# Designing a minibinder against a Nocardia acyl transferase

This site on an acyl transferase from Nocardia poses a problem of mixed chemistry. A tryptophan and a proline offer nonpolar surface right beside an aspartate, serines and a lysine, so a binder has to cover the rings while leaving the polar groups with partners or water.

Target sequence: MAPPVIQSPVPPIIQSPVPPVSPPTTSPATGYPPSGTTFSGENMTAGQITDLQQAVDNGHQPWRLDRVSVAKSFLQGRFGWTDVQTEFGPPTVLFVTNKDGGKLSVHLVQPATQGDNGIWEVASGTWN

Starting minibinder, 91 residues: DEFEFDEEEIERELRELVEDALDDMKDKGLFKFDDDDEDNEEGRRIFNIIVRFARRNLRKKNGGKDLSEKTDRKIYRIVKKIIKEYLASNR

All structures and outcomes here were computed, and none was confirmed by experiment.

In the starting model, binder helix 1 placed A21 against target P62 and gathered D24, M25 and K28 around target W63. The following loop supplied L30, and helix 2 laid E42, R45, I49, R52 and F53 across the target from K72 to G59. Below, residues belong to the binder unless identified as the target's.

## The patch around target P62 and W63

Step 1 was K28→R + I49→M. K28 in helix 1 had rested on target W63, and I49 in helix 2 on target P62 and D66. The predicted outcome was a gain in binding, and both edits were carried forward. R28 stayed on the tryptophan, while M49 kept the isoleucine's partners and also reached target W63. Elsewhere, L17 met target G59 and R56 met target N117. The longer, unbranched methionine may have fitted the patch better, though neither edit was tried alone.

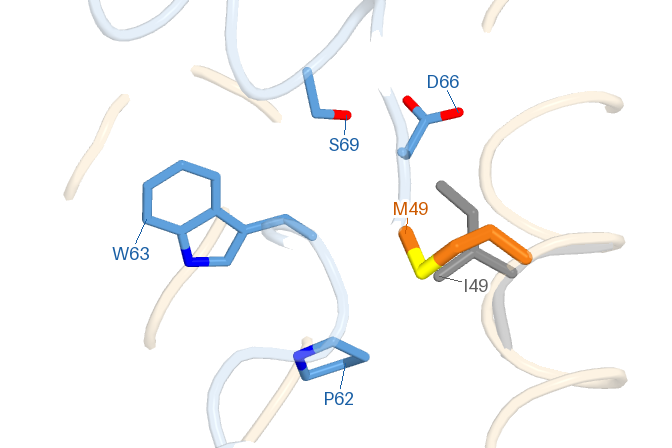
I49→M beside target P62, W63, D66 and S69, with the old side chain gray, the new one orange and target residues blue. Here and below, any dashes link polar atoms that lie close in one sampled model; a bond that most other predictions lack is treated as absent in the text.

Step 2, L30→H, changed the loop leucine that lay against target W63, S69, K72 and S73. It amounted to a downgrade in predicted binding, and L30 stayed. The variant could not be placed reliably on the target. A flat, polar imidazole was probably a poor substitute for an aliphatic group nestled between the tryptophan and the lysine's carbon chain.

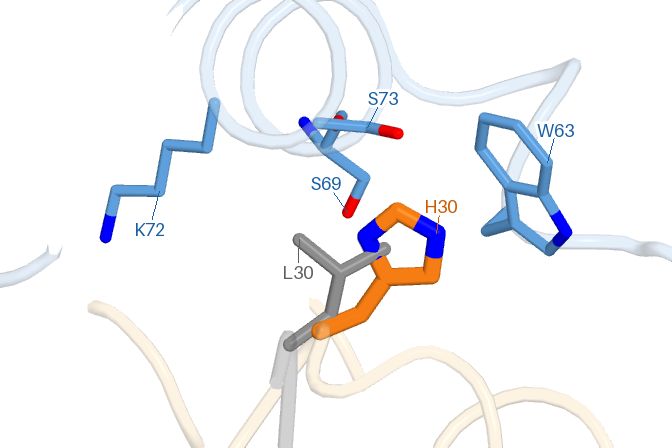
L30→H with target W63, S69, K72 and S73.

Step 3 combined D24→F + M49→Q. D24 in helix 1 had hydrogen-bonded to target W63, and M49 had covered target P62, W63 and D66. The variant lost a great deal of predicted affinity and was dropped. No dependable complex emerged. Phenylalanine could not supply the aspartate's hydrogen bond, and glutamine brought an amide to a largely nonpolar patch, so either could have been responsible.

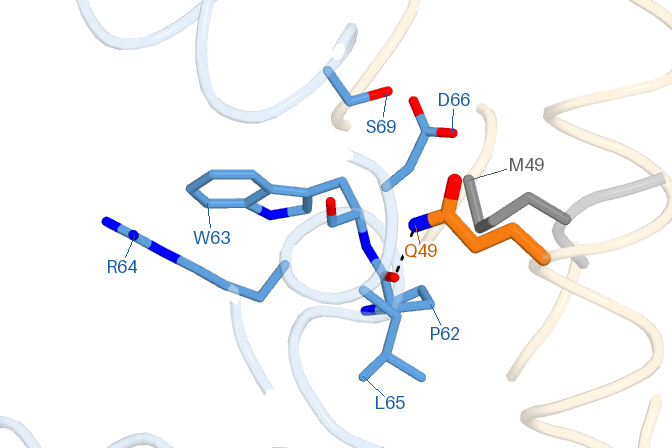
M49→Q among target residues including P62, W63 and D66.

## Helix 2 across target G59 to K72

Step 4 was R45→G + F53→H. R45 had formed a salt bridge with target D66, leaned on target V68 and hydrogen-bonded to target S69, while F53 had touched target G59, H60, P62 and L65. Against the best design so far, the pair sharply lowered predicted affinity and was not kept. The binding geometry was left uncertain. Glycine removed the arginine's entire side chain and tends to loosen helices, but this step alone could not separate the two edits.

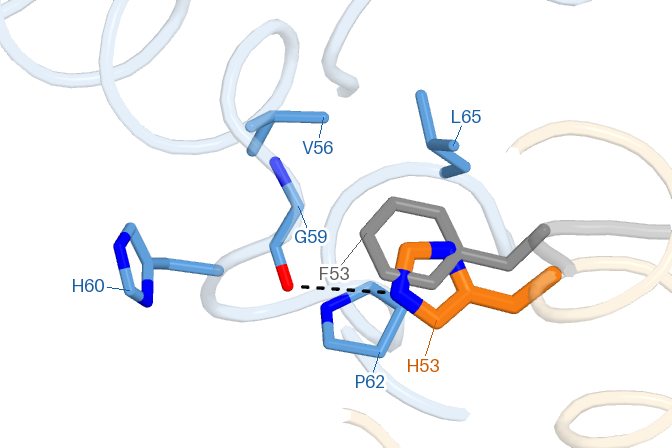
F53→H with target V56, G59, H60, P62 and L65.

Step 5, E42→M, replaced the helix 2 glutamate that formed a salt bridge with target K72. The result was a predicted loss of binding, so E42 remained. Methionine only grazed target S69 and K72. Although K32 gained a salt bridge to target D83, and R45 no longer sat near the like charge of target K72, these shifts apparently did not repay the lost charge pair.

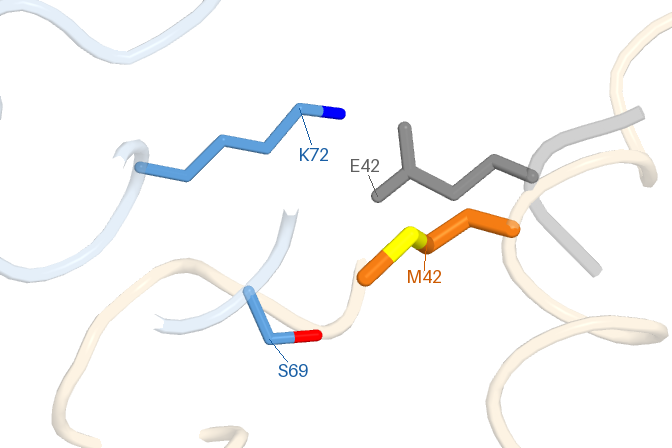
E42→M beside target S69 and K72.

Step 6 made F53→H by itself, replacing the ring that lay on target G59, H60, P62 and L65. This was a large upgrade to modelled binding and was carried forward. H53 touched only target G59 and P62. K32 gained a salt bridge to target D83, while L17 and R56 lost the contacts acquired in step 1. A smaller, more polar ring may suit this edge of the site, but the contacts did not explain so large a gain. The result did point to R45→G as the damaging edit in step 4.

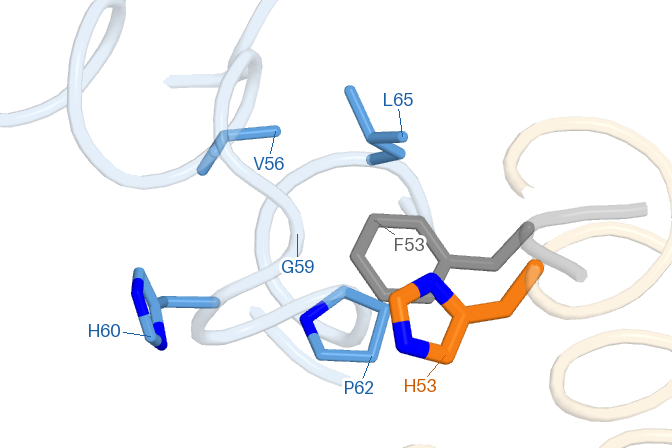
F53→H near target residues including G59, H60 and P62.

## The binder loop and outlying positions

Step 7 was D34→E + A88→E, in the loop and helix 3, where neither original residue had a steady contact with the target. The variant kept about the same predicted affinity and was not adopted. Neither glutamate found a lasting partner, consistent with positions that mostly faced solvent.

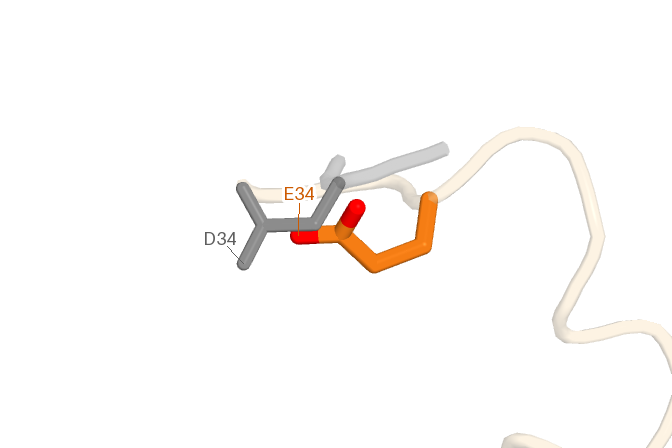
D34→E, with no target residue near enough to be drawn.

Step 8 paired L30→I + R45→M. L30 had fitted against target W63, S69, K72 and S73, and R45 had engaged target D66, V68 and S69. Relative to the best design so far, computed affinity fell steeply, and both edits were discarded. The model gave no trustworthy placement. Isoleucine branches closer to the backbone than leucine, and methionine cannot form arginine's salt bridge, so shape, charge or both may have mattered.

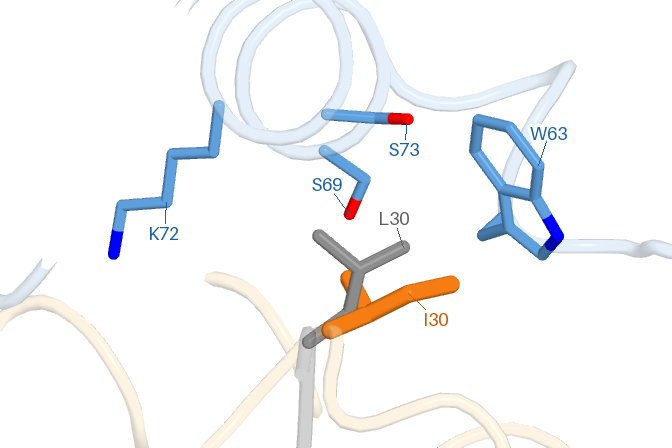
L30→I with target W63, S69, K72 and S73.

Step 9 was F31→L + E41→R. Neither F31 in the loop nor E41 in helix 2 had touched the target consistently. The outcome was a gain in predicted binding, and both edits were carried forward. L31 still had no steady partner, but R41 formed a salt bridge with target E87 and a hydrogen bond to the backbone of target T86. R28 also gained a backbone hydrogen bond with target Q76. Reversing the charge at position 41 plausibly helped by extending the interface onto the target strand, although a contribution from L31 could not be excluded.

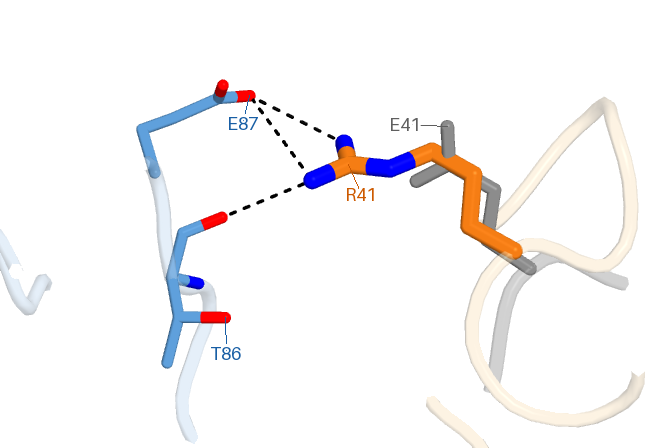
E41→R beside target T86 and E87.

## The central patch and its charged border

Step 10 introduced L17→T + M49→Y. L17 in helix 1 had only brushed target G59, whereas M49 sat against target W63 and D66. The pair was a severe downgrade to expected binding and was set aside. No reliable bound structure was obtained. A rigid tyrosine may have been too bulky for the methionine's space, and threonine may have weakened helix 1.

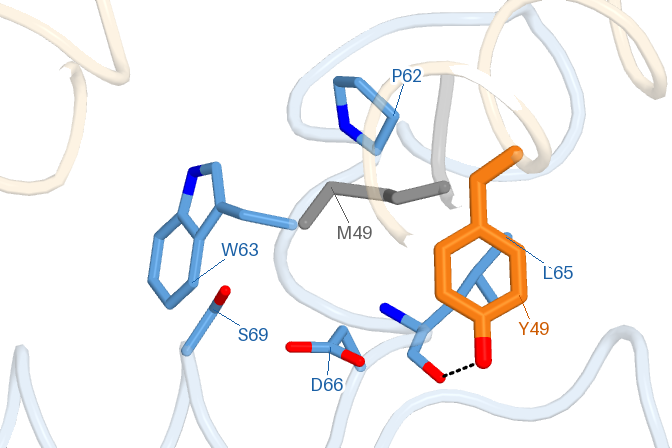
M49→Y with target P62, W63, L65, D66 and S69.

Step 11, E42→Y, exchanged the salt-bridge partner of target K72 for an aromatic residue. The variant lost predicted affinity, and E42 was retained. Y42 lay against target V68 and K72 and hydrogen-bonded to target S69, while M49 regained target P62. R45 lost its own hydrogen bond to that serine and traded proximity to target K72 for another like charge, target R67. As in step 5, a neutral side chain seemed unable to replace the charge pair, even with added packing.

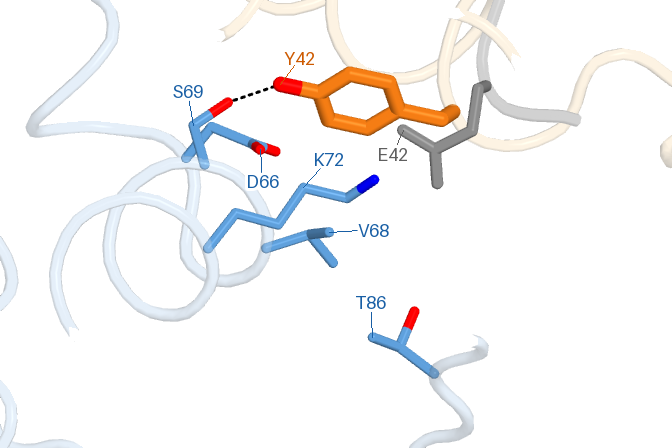
E42→Y among target residues including V68, S69 and K72.

Step 12 was K32→D + R45→G. K32 in the loop had made only glancing contact with target T82, while R45 held target D66, V68 and S69. With the best design so far as the baseline, the edits greatly lowered predicted affinity and were rejected. The complex could not be modelled with confidence. Loss of the arginine was the likelier cause, given step 4, though an aspartate at position 32 might also have repelled target D83.

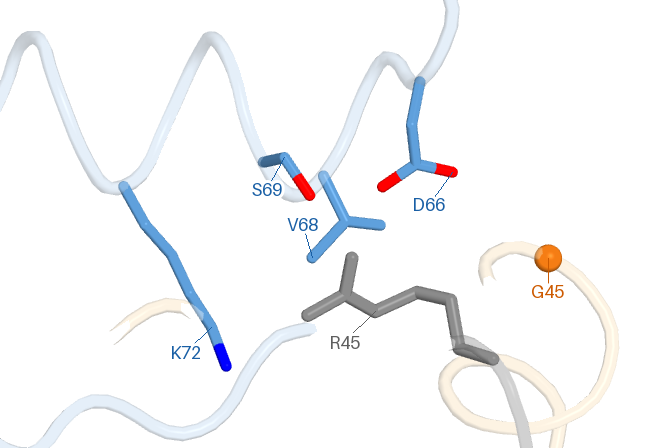
R45→G with target D66, V68, S69 and K72.

Step 13 made two loop edits, L30→M + D34→N. L30 had spanned target W63, S69, K72 and S73, and D34 by now sat near the like charge of target D83. The computed outcome was a loss of binding, and neither edit was kept. M30 touched only target W63, and N34 had no steady partner. R52 gained a salt bridge to target D66, but R28 lost its bond to target Q76. The reduced packing at position 30 probably outweighed any relief of repulsion.

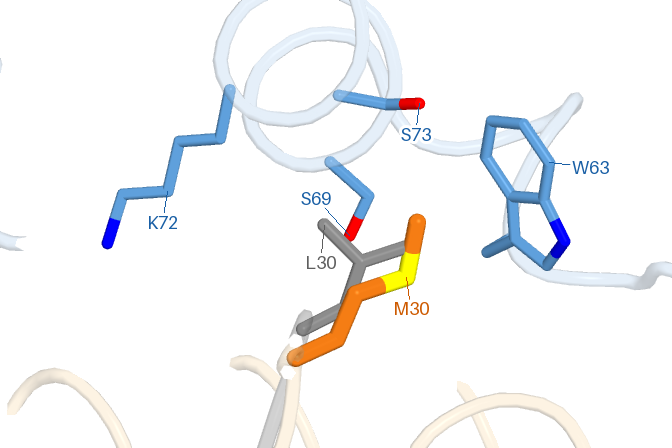
L30→M beside target W63, S69, K72 and S73.

## Helix 1 and the ends of helix 2

Step 14 combined A21→M + R41→T. A21 in helix 1 had rested on target P62, and R41 had reached target T86 and E87. This was a major downgrade to predicted binding and was not carried forward. No convincing arrangement was found. Methionine may have crowded the proline where a methyl group had sufficed, while threonine lacked the length and charge for the arginine's strand contacts.

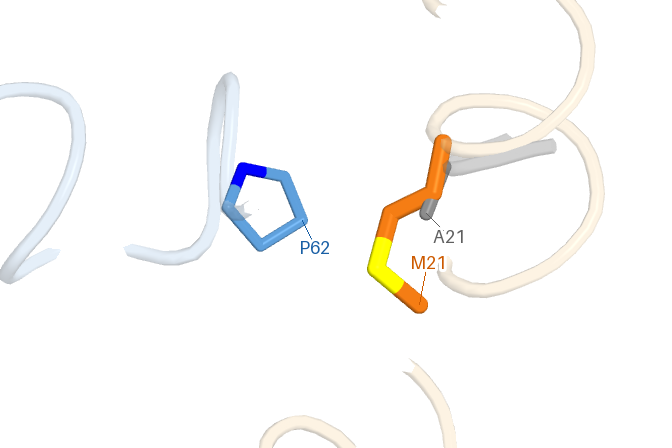
A21→M next to target P62.

Step 15, R12→D + R55→E, reversed a charge in each of helices 1 and 2, at positions with no persistent target contact. The variant roughly kept its modelled affinity, and the best design so far stayed unchanged. Neither acidic residue engaged the target, suggesting that charge mattered little at these positions.

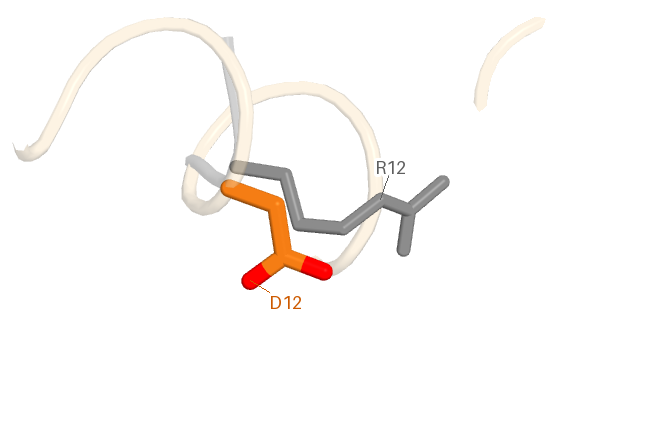
R12→D, with no target residue close enough to show.

Step 16 was A21→Q + E42→Y, altering the alanine on target P62 and the glutamate paired with target K72. Compared with the best design so far, predicted affinity dropped sharply, and the pair was discarded. The binder's placement was uncertain. Since E42→Y alone had cost less in step 11, glutamine probably added a penalty, again suggesting little room at position 21.

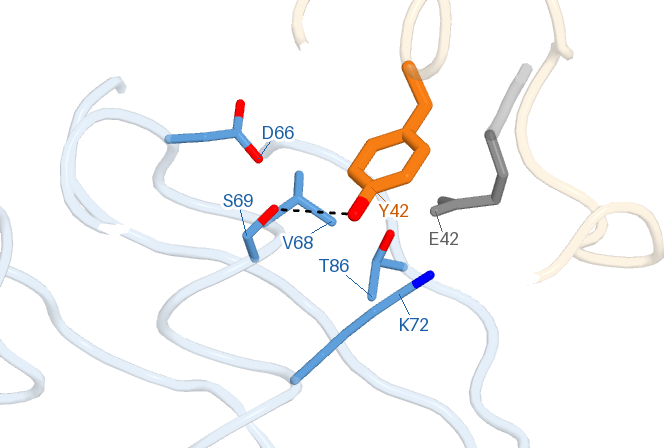
E42→Y with target D66, V68, S69, K72 and T86.

Step 17 made E42→K + K60→M, toward opposite ends of helix 2. E42 had paired with target K72, and K60 had hydrogen-bonded to the backbone of target D57. The outcome was a large predicted loss of binding, and neither edit was adopted. There was no reliable structure to inspect. K42 would likely have repelled the target lysine, and methionine could not donate a side-chain hydrogen bond, so both may have contributed.

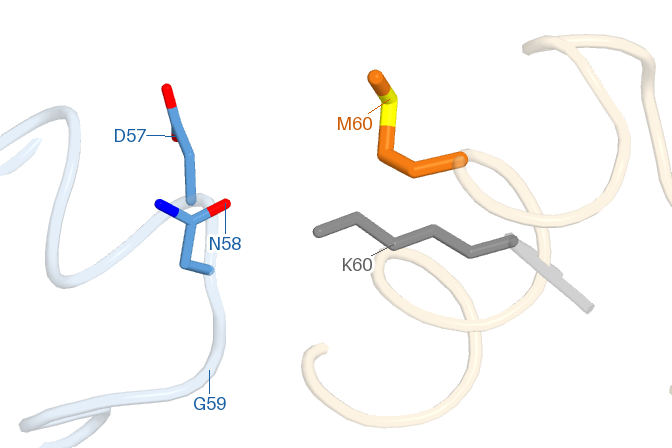
K60→M near target D57, N58 and G59.

## The whole interface

The best design overall came from step 9 and carried K28→R + F31→L + E41→R + I49→M + F53→H. It was predicted to bind far better than the starting design, with a confidently modelled interface.

Final sequence: DEFEFDEEEIERELRELVEDALDDMKDRGLLKFDDDDEDNREGRRIFNMIVRHARRNLRKKNGGKDLSEKTDRKIYRIVKKIIKEYLASNR

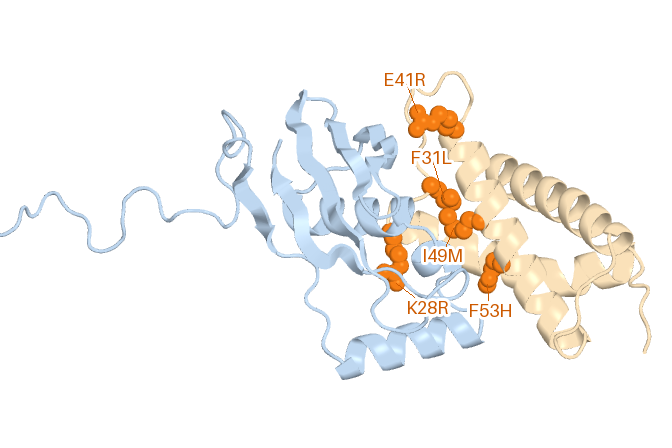
The final complex, with the target pale blue, the binder pale orange and side chains that differ from the start as orange spheres.

The predictions favored a closely fitted cover for target P62 and W63: a small alanine at binder position 21, leucine at 30 and flexible methionine at 49, with D24, M25 and R28 completing the surroundings of the tryptophan. At position 53, beside target G59 and P62, they strongly preferred histidine to phenylalanine, the only gain traced to a single edit.

Around that patch, they favored complementary charges along helix 2, with R45 for target D66, E42 for target K72 and probably R41 for target E87. K60 added a hydrogen bond to the target backbone, though its worth was never isolated.

The changes to avoid, by these predictions, were removing the acid at 42 or the arginine at 45, enlarging residue 21, replacing L30 even with similar hydrophobic residues, and putting glutamine or tyrosine at 49. Several of those warnings rested on paired edits and were correspondingly less certain. The edits tried together at positions away from the interface made little predicted difference, apart from the pair in which arginine reached a new partner on the target.